# Designing a minibinder against a ferric uptake regulation protein

An exposed β-strand poses a twofold chemical problem: its backbone needs hydrogen-bond partners, while its mixture of charged and nonpolar side chains needs a matching surface. Such a strand, spanning T74 to L78, lay at the chosen site on the ferric uptake regulation protein from the Bacteroidota/Chlorobiota group.

Target sequence: MDYNSSIEILKKYIKENNLRSTPERERILKEVIKLDDHFNAEQLYNHLKKKDDKIVLATVYNTLDLFVSTGILTKYRLGAEHSYYEKVIDKPGHHHLICLECGSIVEFVAETLSNYEIKIAKQNNFKIHNSTHQIFGICEECQQKK

Starting binder, 72 residues: GKQYLEIEMPVVKDGEVVAVIEIVFEVEGGKPRVVSINYLEKDEEGLKNIEKELEEAVRRALRIARRVIKAQ

Backbone model:
Amino acid sequence: MDYNSSIEILKKYIKENNLRSTPERERILKEVIKLDDHFNAEQLYNHLKKKDDKIVLATVYNTLDLFVSTGILTKYRLGAEHSYYEKVIDKPGHHHLICLECGSIVEFVAETLSNYEIKIAKQNNFKIHNSTHQIFGICEECQQKK
Amino acid sequence: GKQYLEIEMPVVKDGEVVAVIEIVFEVEGGKPRVVSINYLEKDEEGLKNIEKELEEAVRRALRIARRVIKAQ
Repeated sequence: MDYNSSIEILKKYIKENNLRSTPERERILKEVIKLDDHFNAEQLYNHLKKKDDKIVLATVYNTLDLFVSTGILTKYRLGAEHSYYEKVIDKPGHHHLICLECGSIVEFVAETLSNYEIKIAKQNNFKIHNSTHQIFGICEECQQKK
Repeated sequence: GKQYLEIEMPVVKDGEVVAVIEIVFEVEGGKPRVVSINYLEKDEEGLKNIEKELEEAVRRALRIARRVIKAQ
């Protein structure tokens, strides 16, 4: 999801919920969208602090939780570790590596494939309902059986 | 011991968030198992006929769970 799509989602949510629009939320969103992977609030805070020494950690937590409510981010925590956030992947397609010998399944996300499908659908005024990509082969463990 | 993975996942219908669900996975033997699904936030009007959107949200959560478990 790019910044232009994400800022539209955020502005709509703010308006519909009668919240105040703040430039700080938009700055945080801009930095969140640049991240390619998962992060915790402290990692993001340290990054933002370098650019704006007035930013407060509590504001970062509250803003990230707002982004979950808007559908921009998902949040997860394993055990007692820090909570992590990442962008919601709402792209079409479920990508699988399937071992023909043992039946093991590895699910993966291929953003480039999903982006290409979205581009094609958009160019043809198509609403994507579903897409699947499956790669059939032999997993490492089965390859090593002799 | 058993570990638990808690995921807060938005449920999206027609470009709108209609709920945020908490999915809790029990992690044992390198496999995630869903032990609970609860609404954290919901739009009562938007919850009609969302079975497909709920299923997709759970699939997204499962992808995260499998990735996190592999990193262990």

The binder's first strand paired with the target's, and its helix lay against target Y76 and E86. All structures and effects on binding described here were predicted, not measured in a laboratory. Each variant was made by swapping binder residues in the running best, initially the starting design.

## 1. M9K, P10F and V17T

M9K, P10F and V17T together seemed highly unfavorable to predicted binding. Binder M9 had rested on target T74, binder P10 against target V68, G71, T74 and V88, and binder V17 at the margin. No reliable pose emerged; added charge and bulk may have disrupted this close packing.

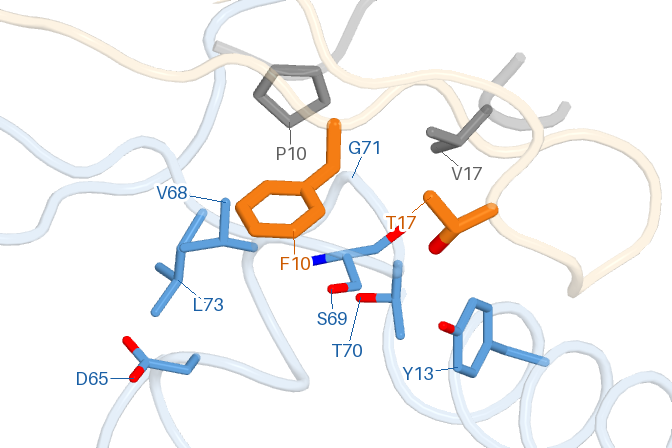
P10F and V17T near target V68, S69, T70 and G71, with old side chains gray, new ones orange and target residues blue. Here and below, any dashes link polar atoms that lie close in one sampled model; some don't hold up in repeat predictions, and the text doesn't count them.

## 2. V20E and R66P

The prediction for V20E with R66P was a large setback. Binder V20 had only grazed the target and R66 had no persistent contact, yet the variant could not be placed reliably. Proline, lacking an amide hydrogen, may have broken the binder's helix.

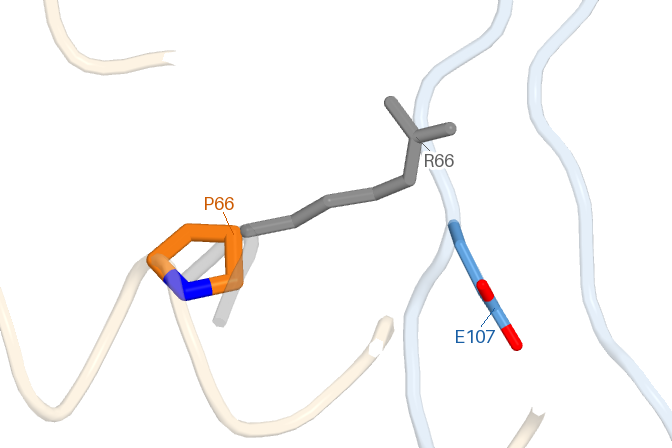
R66P with target E107.

## 3. E41W and R67E

With E41W and R67E, the modelled complex was likely far looser. Binder E41 had hydrogen-bonded to target S69, while binder R67 had hydrogen-bonded to target Y76 and formed a salt bridge with E86. The new pose was uncertain, but a glutamate facing E86 would plausibly be repelled.

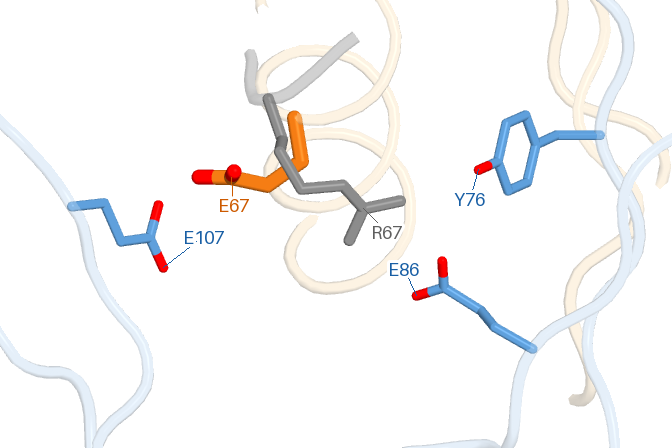
R67E with target Y76 and E86.

## 4. I7T, K52R and E56S

The binder bearing I7T, K52R and E56S was predicted to engage less tightly. Binder I7 had lain against target Y76, and binder E56 had hydrogen-bonded to target H94; K52 had no lasting contact. No dependable pose resulted, though smaller, polar threonine would probably cover the tyrosine ring less well.

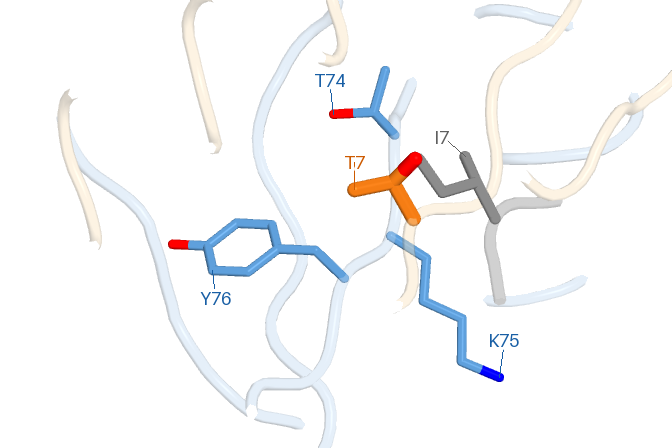
I7T with target T74, K75 and Y76.

## 5. E6F and V12F

Once E6F and V12F were made, the predicted interaction was greatly strengthened, and this variant became the running best. Binder F6 kept the backbone hydrogen bond to target R77 and replaced a salt bridge with packing against that arginine. Binder F12 reached target G71, V88 and K91, where valine had made no lasting contact.

The pose shifted, bringing binder R60 and R63 to target D90, the latter in a salt bridge, while binder E8 and P10 lost contacts with target T74. Greater nonpolar burial probably helped, although neither swap was tested alone.

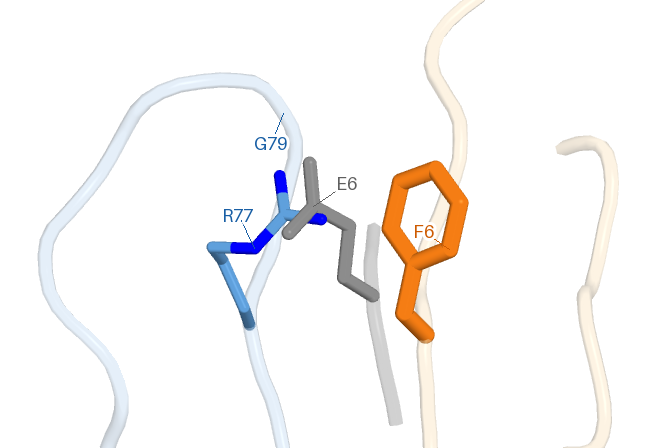
E6F with target R77 and G79.

## 6. F6S and E8P

F6S and E8P appeared strongly unfavorable to computed binding, and left the pose unresolved. Binder F6 and E8 had paired with the backbone of target R77 and K75, respectively. Proline cannot donate a backbone hydrogen bond, and serine offers little packing surface, so both pairing and packing may have suffered.

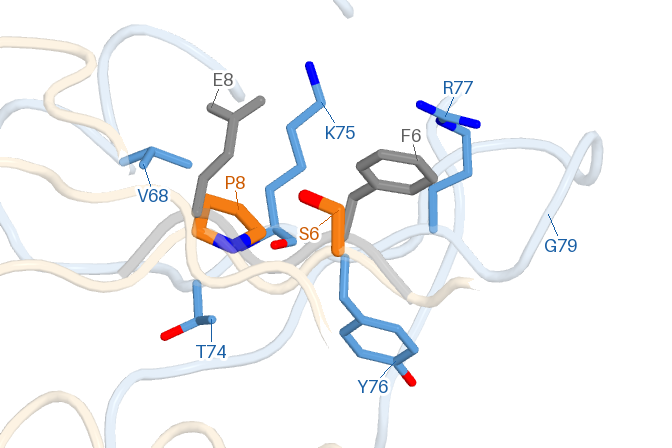
F6S and E8P with target K75, Y76 and R77.

## 7. L5A and Q72V

L5A with Q72V amounted to a predicted setback. Binder L5 had covered target Y76 and L78, whereas alanine merely brushed R77 and L78. Binder V72 still met target L78, making the shortened side chain at position 5 the likelier cause.

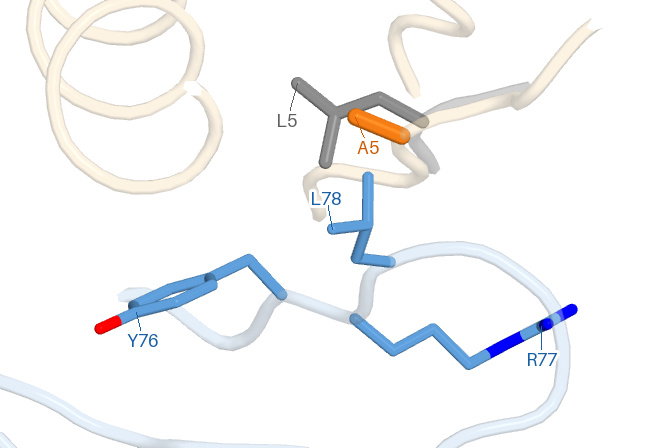
L5A with target Y76, R77 and L78.

## 8. E16K, E41Y and K52S

The complex with E16K, E41Y and K52S was likely looser in the model. Binder K16 put a like charge beside target K12, replacing a salt bridge. Binder Y41 lost the hydrogen bond to target S69, and binder S52 a faint contact with target N115. The cost could not be assigned to one swap.

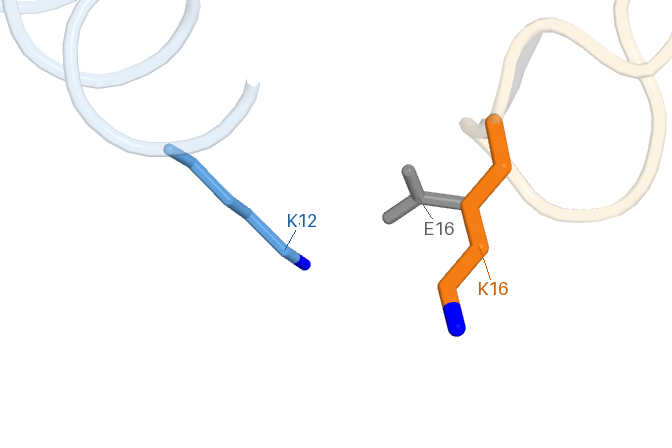
E16K with target K12.

## 9. F6L, P10V and E16D

A binder carrying F6L, P10V and E16D was expected to engage far less tightly. The original residues had met target R77, G71 and V88, and K12, respectively. Without a credible new pose the cause remained unclear, although valine may have altered the backbone shape set by proline.

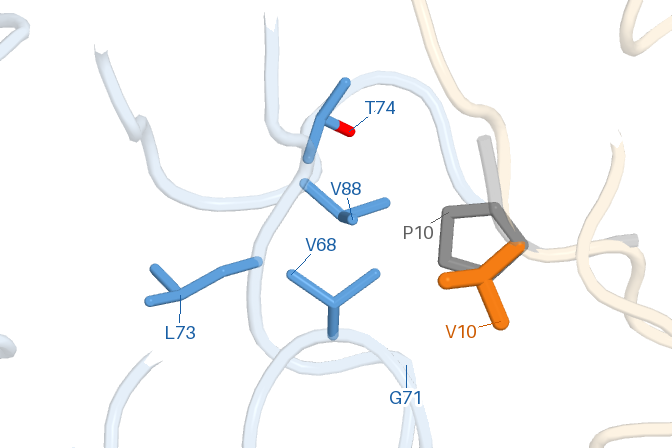
P10V with target G71, T74 and V88.

## 10. E8P and V68L

After E8P and V68L, the modelled interaction was severely undermined. Binder E8 had paired with target K75, and binder V68 had touched target Y76. As in variant 6, proline at position 8 accompanied an unresolved pose, consistent with disrupted strand pairing.

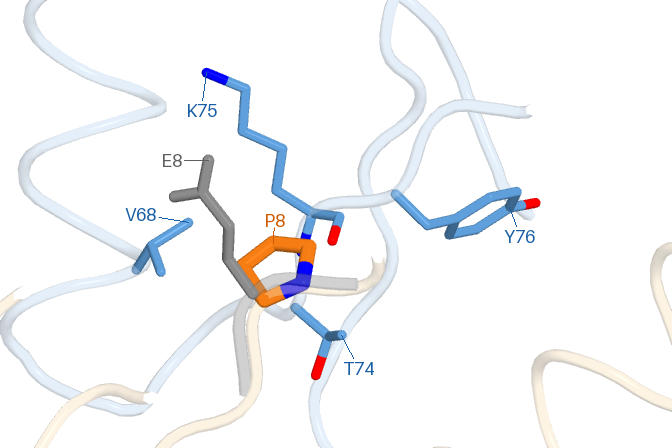
E8P with target T74, K75 and Y76.

## 11. L5A, F6L and F12W

The combination of L5A, F6L and F12W seemed very unfavorable to predicted binding. Binder A5 again lost target Y76, while binder L6 retained target R77. Binder W12 hydrogen-bonded to the backbone of target G71 and reached I9, but left V88 and K91. The new contacts apparently did not repay the lost packing.

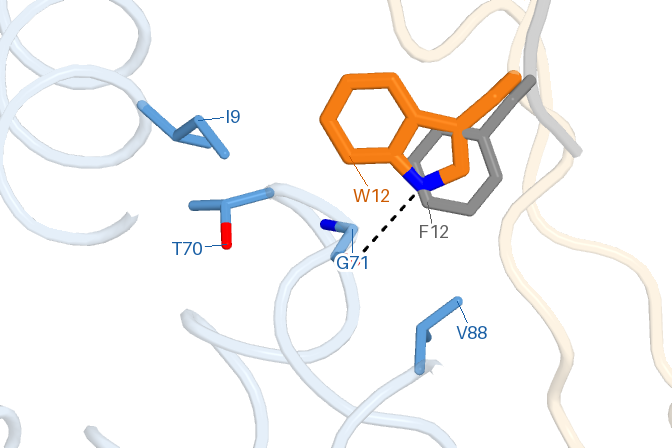
F12W with target I9, G71 and V88.

## 12. V17S and V68A

For V17S and V68A, the computed result was a setback. Binder S17 turned a glancing contact into a hydrogen bond with the backbone of target S69, and binder A68 still touched target Y76. Alanine's smaller surface may have cost more than an exposed hydrogen bond could return.

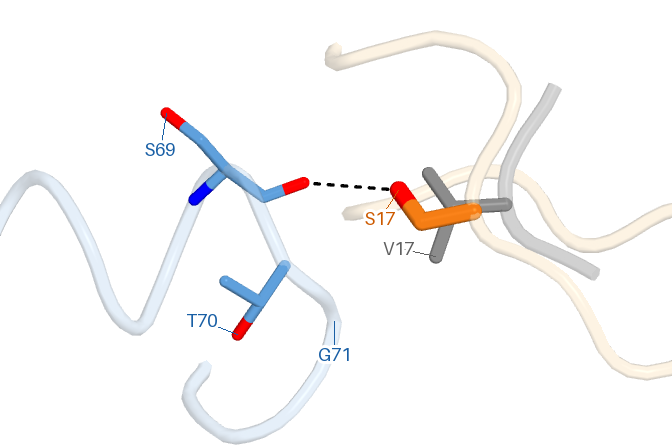
V17S with target S69, T70 and G71.

## 13. Q3L, V27F and K52E

With Q3L, V27F and K52E, the predicted complex was likely tighter, and all three swaps were carried forward. Binder L3 lay against target L78 as glutamine had, and binder F27 newly grazed it. Binder V68 also reached that leucine, while Q72 left it. Binder position 52 exchanged a faint contact with target N115 for one with H129. A more hydrophobic enclosure of L78 plausibly explained the gain.

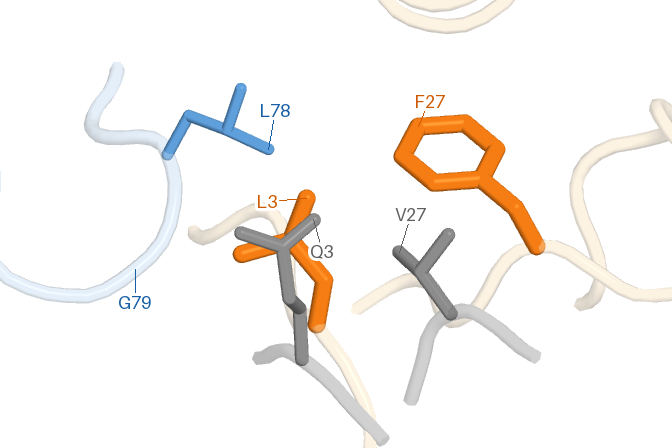
Q3L and V27F with target L78 and G79.

## 14. L5K and I7A

The binder bearing L5K and I7A engaged far less tightly in the prediction, with no trustworthy pose. Binder L5 and I7 had both covered target Y76, and L5 also L78. Adding charge and removing bulk probably deprived this patch of its nonpolar partners.

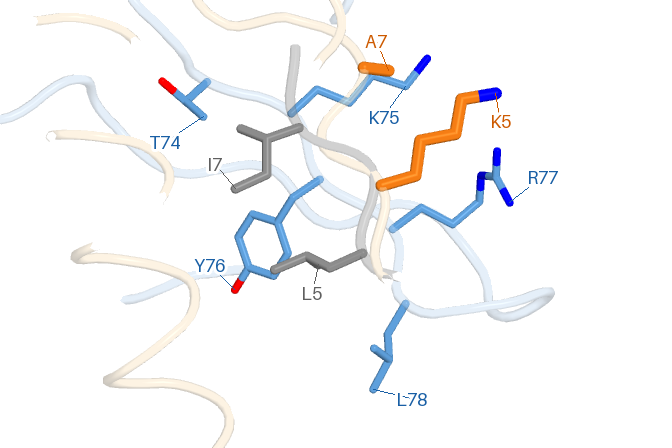
L5K and I7A with target Y76 and L78.

## 15. L5F, I64M and R67N

Once L5F, I64M and R67N were introduced, the computed interaction was greatly weakened. Binder F5 and M64 kept their predecessors' partners, but binder N67 held neither target Y76 nor E86. Losing arginine's reach and charge was the most evident explanation, though not an isolated one.

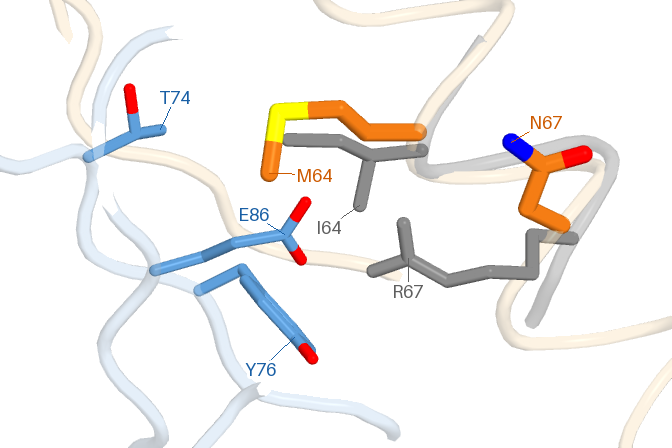
I64M and R67N with target T74, Y76 and E86.

## 16. F12Y and R67M

F12Y with R67M appeared markedly unfavorable to modelled binding. Binder Y12 kept its packing and added a hydrogen bond to the backbone of target G71. Binder M67 lay against target Y76 but lost both that hydrogen bond and the salt bridge to E86, again suggesting that arginine's polar contacts mattered.

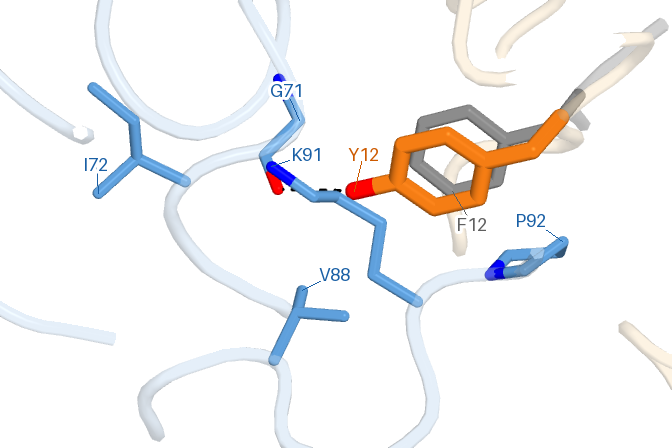
F12Y with target G71, V88, K91 and P92.

## 17. G15S and E16K

G15S with E16K was a predicted improvement and became the running best. Binder S15 lightly touched target P92, G93, V109, E111 and S114, where glycine had no stable contact. Binder K16 gave up the salt bridge to target K12. These changes explained the gain poorly, but showed that this bridge was dispensable in the model.

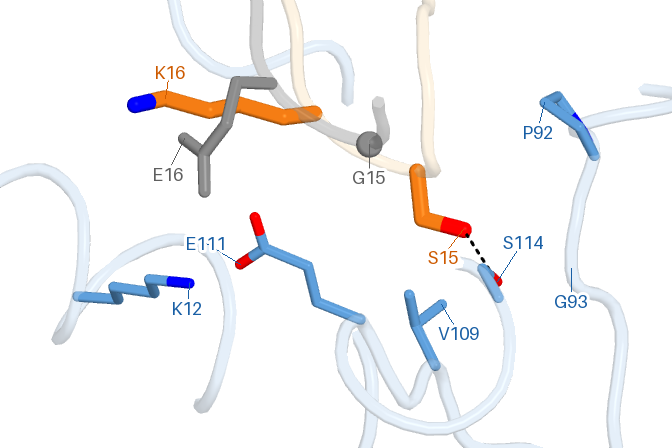
G15S and E16K with target K12, P92, G93 and E111.

## 18. F12R and G46K

The complex bearing F12R and G46K was predicted to be looser. Binder R12 traded packing on target G71, V88, K91 and P92 for a hydrogen bond to the G71 backbone and a salt bridge with D90. Binder R63 lost its own bridge to target D90, and position 46 stayed out of contact. Arginine may thus have sacrificed packing merely to relocate an ion pair.

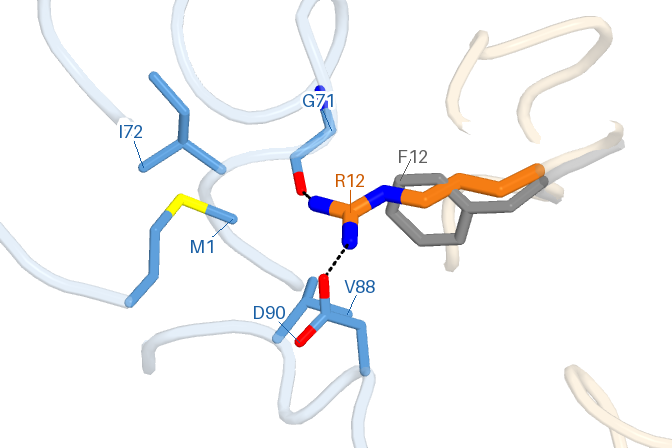
F12R with target G71, V88 and D90.

## The final design and what the target favors

Variant 17 was the best overall, carrying Q3L, E6F, V12F, G15S, E16K, V27F and K52E. Its interface was confidently modelled, and its predicted binding far surpassed that of the start.

Final sequence: GKLYLFIEMPVFKDSKVVAVIEIVFEFEGGKPRVVSINYLEKDEEGLKNIEEELEEAVRRALRIARRVIKAQ

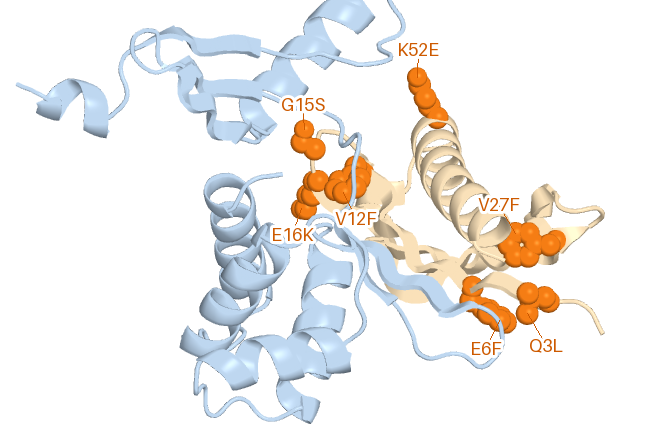
The final complex, with the target pale blue, the binder pale orange and side chains that differ from the start as orange spheres.

The predictions favored a binder strand whose positions 4, 6 and 8 paired with the backbone of target G79, R77 and K75. Around target Y76 and L78 they favored substantial aliphatic side chains, namely binder L3, L5, I7, I64 and V68. Phenylalanine suited binder position 6, against target R77, and position 12, which joined binder P10 against target G71 and V88. Polar anchoring came from binder R67 to target Y76 and E86, binder R63 to target D90, and binder E41 to target S69.

Because swaps came in groups, these preferences remain inferences. The predictions argued against new prolines in the pairing strand or helix, smaller or charged residues at binder positions 5 and 7, and any replacement of R67. Tryptophan, tyrosine and arginine at position 12 each added a hydrogen bond, yet all appeared in variants predicted to bind less well, so an extra polar contact was not by itself a reason to keep a swap.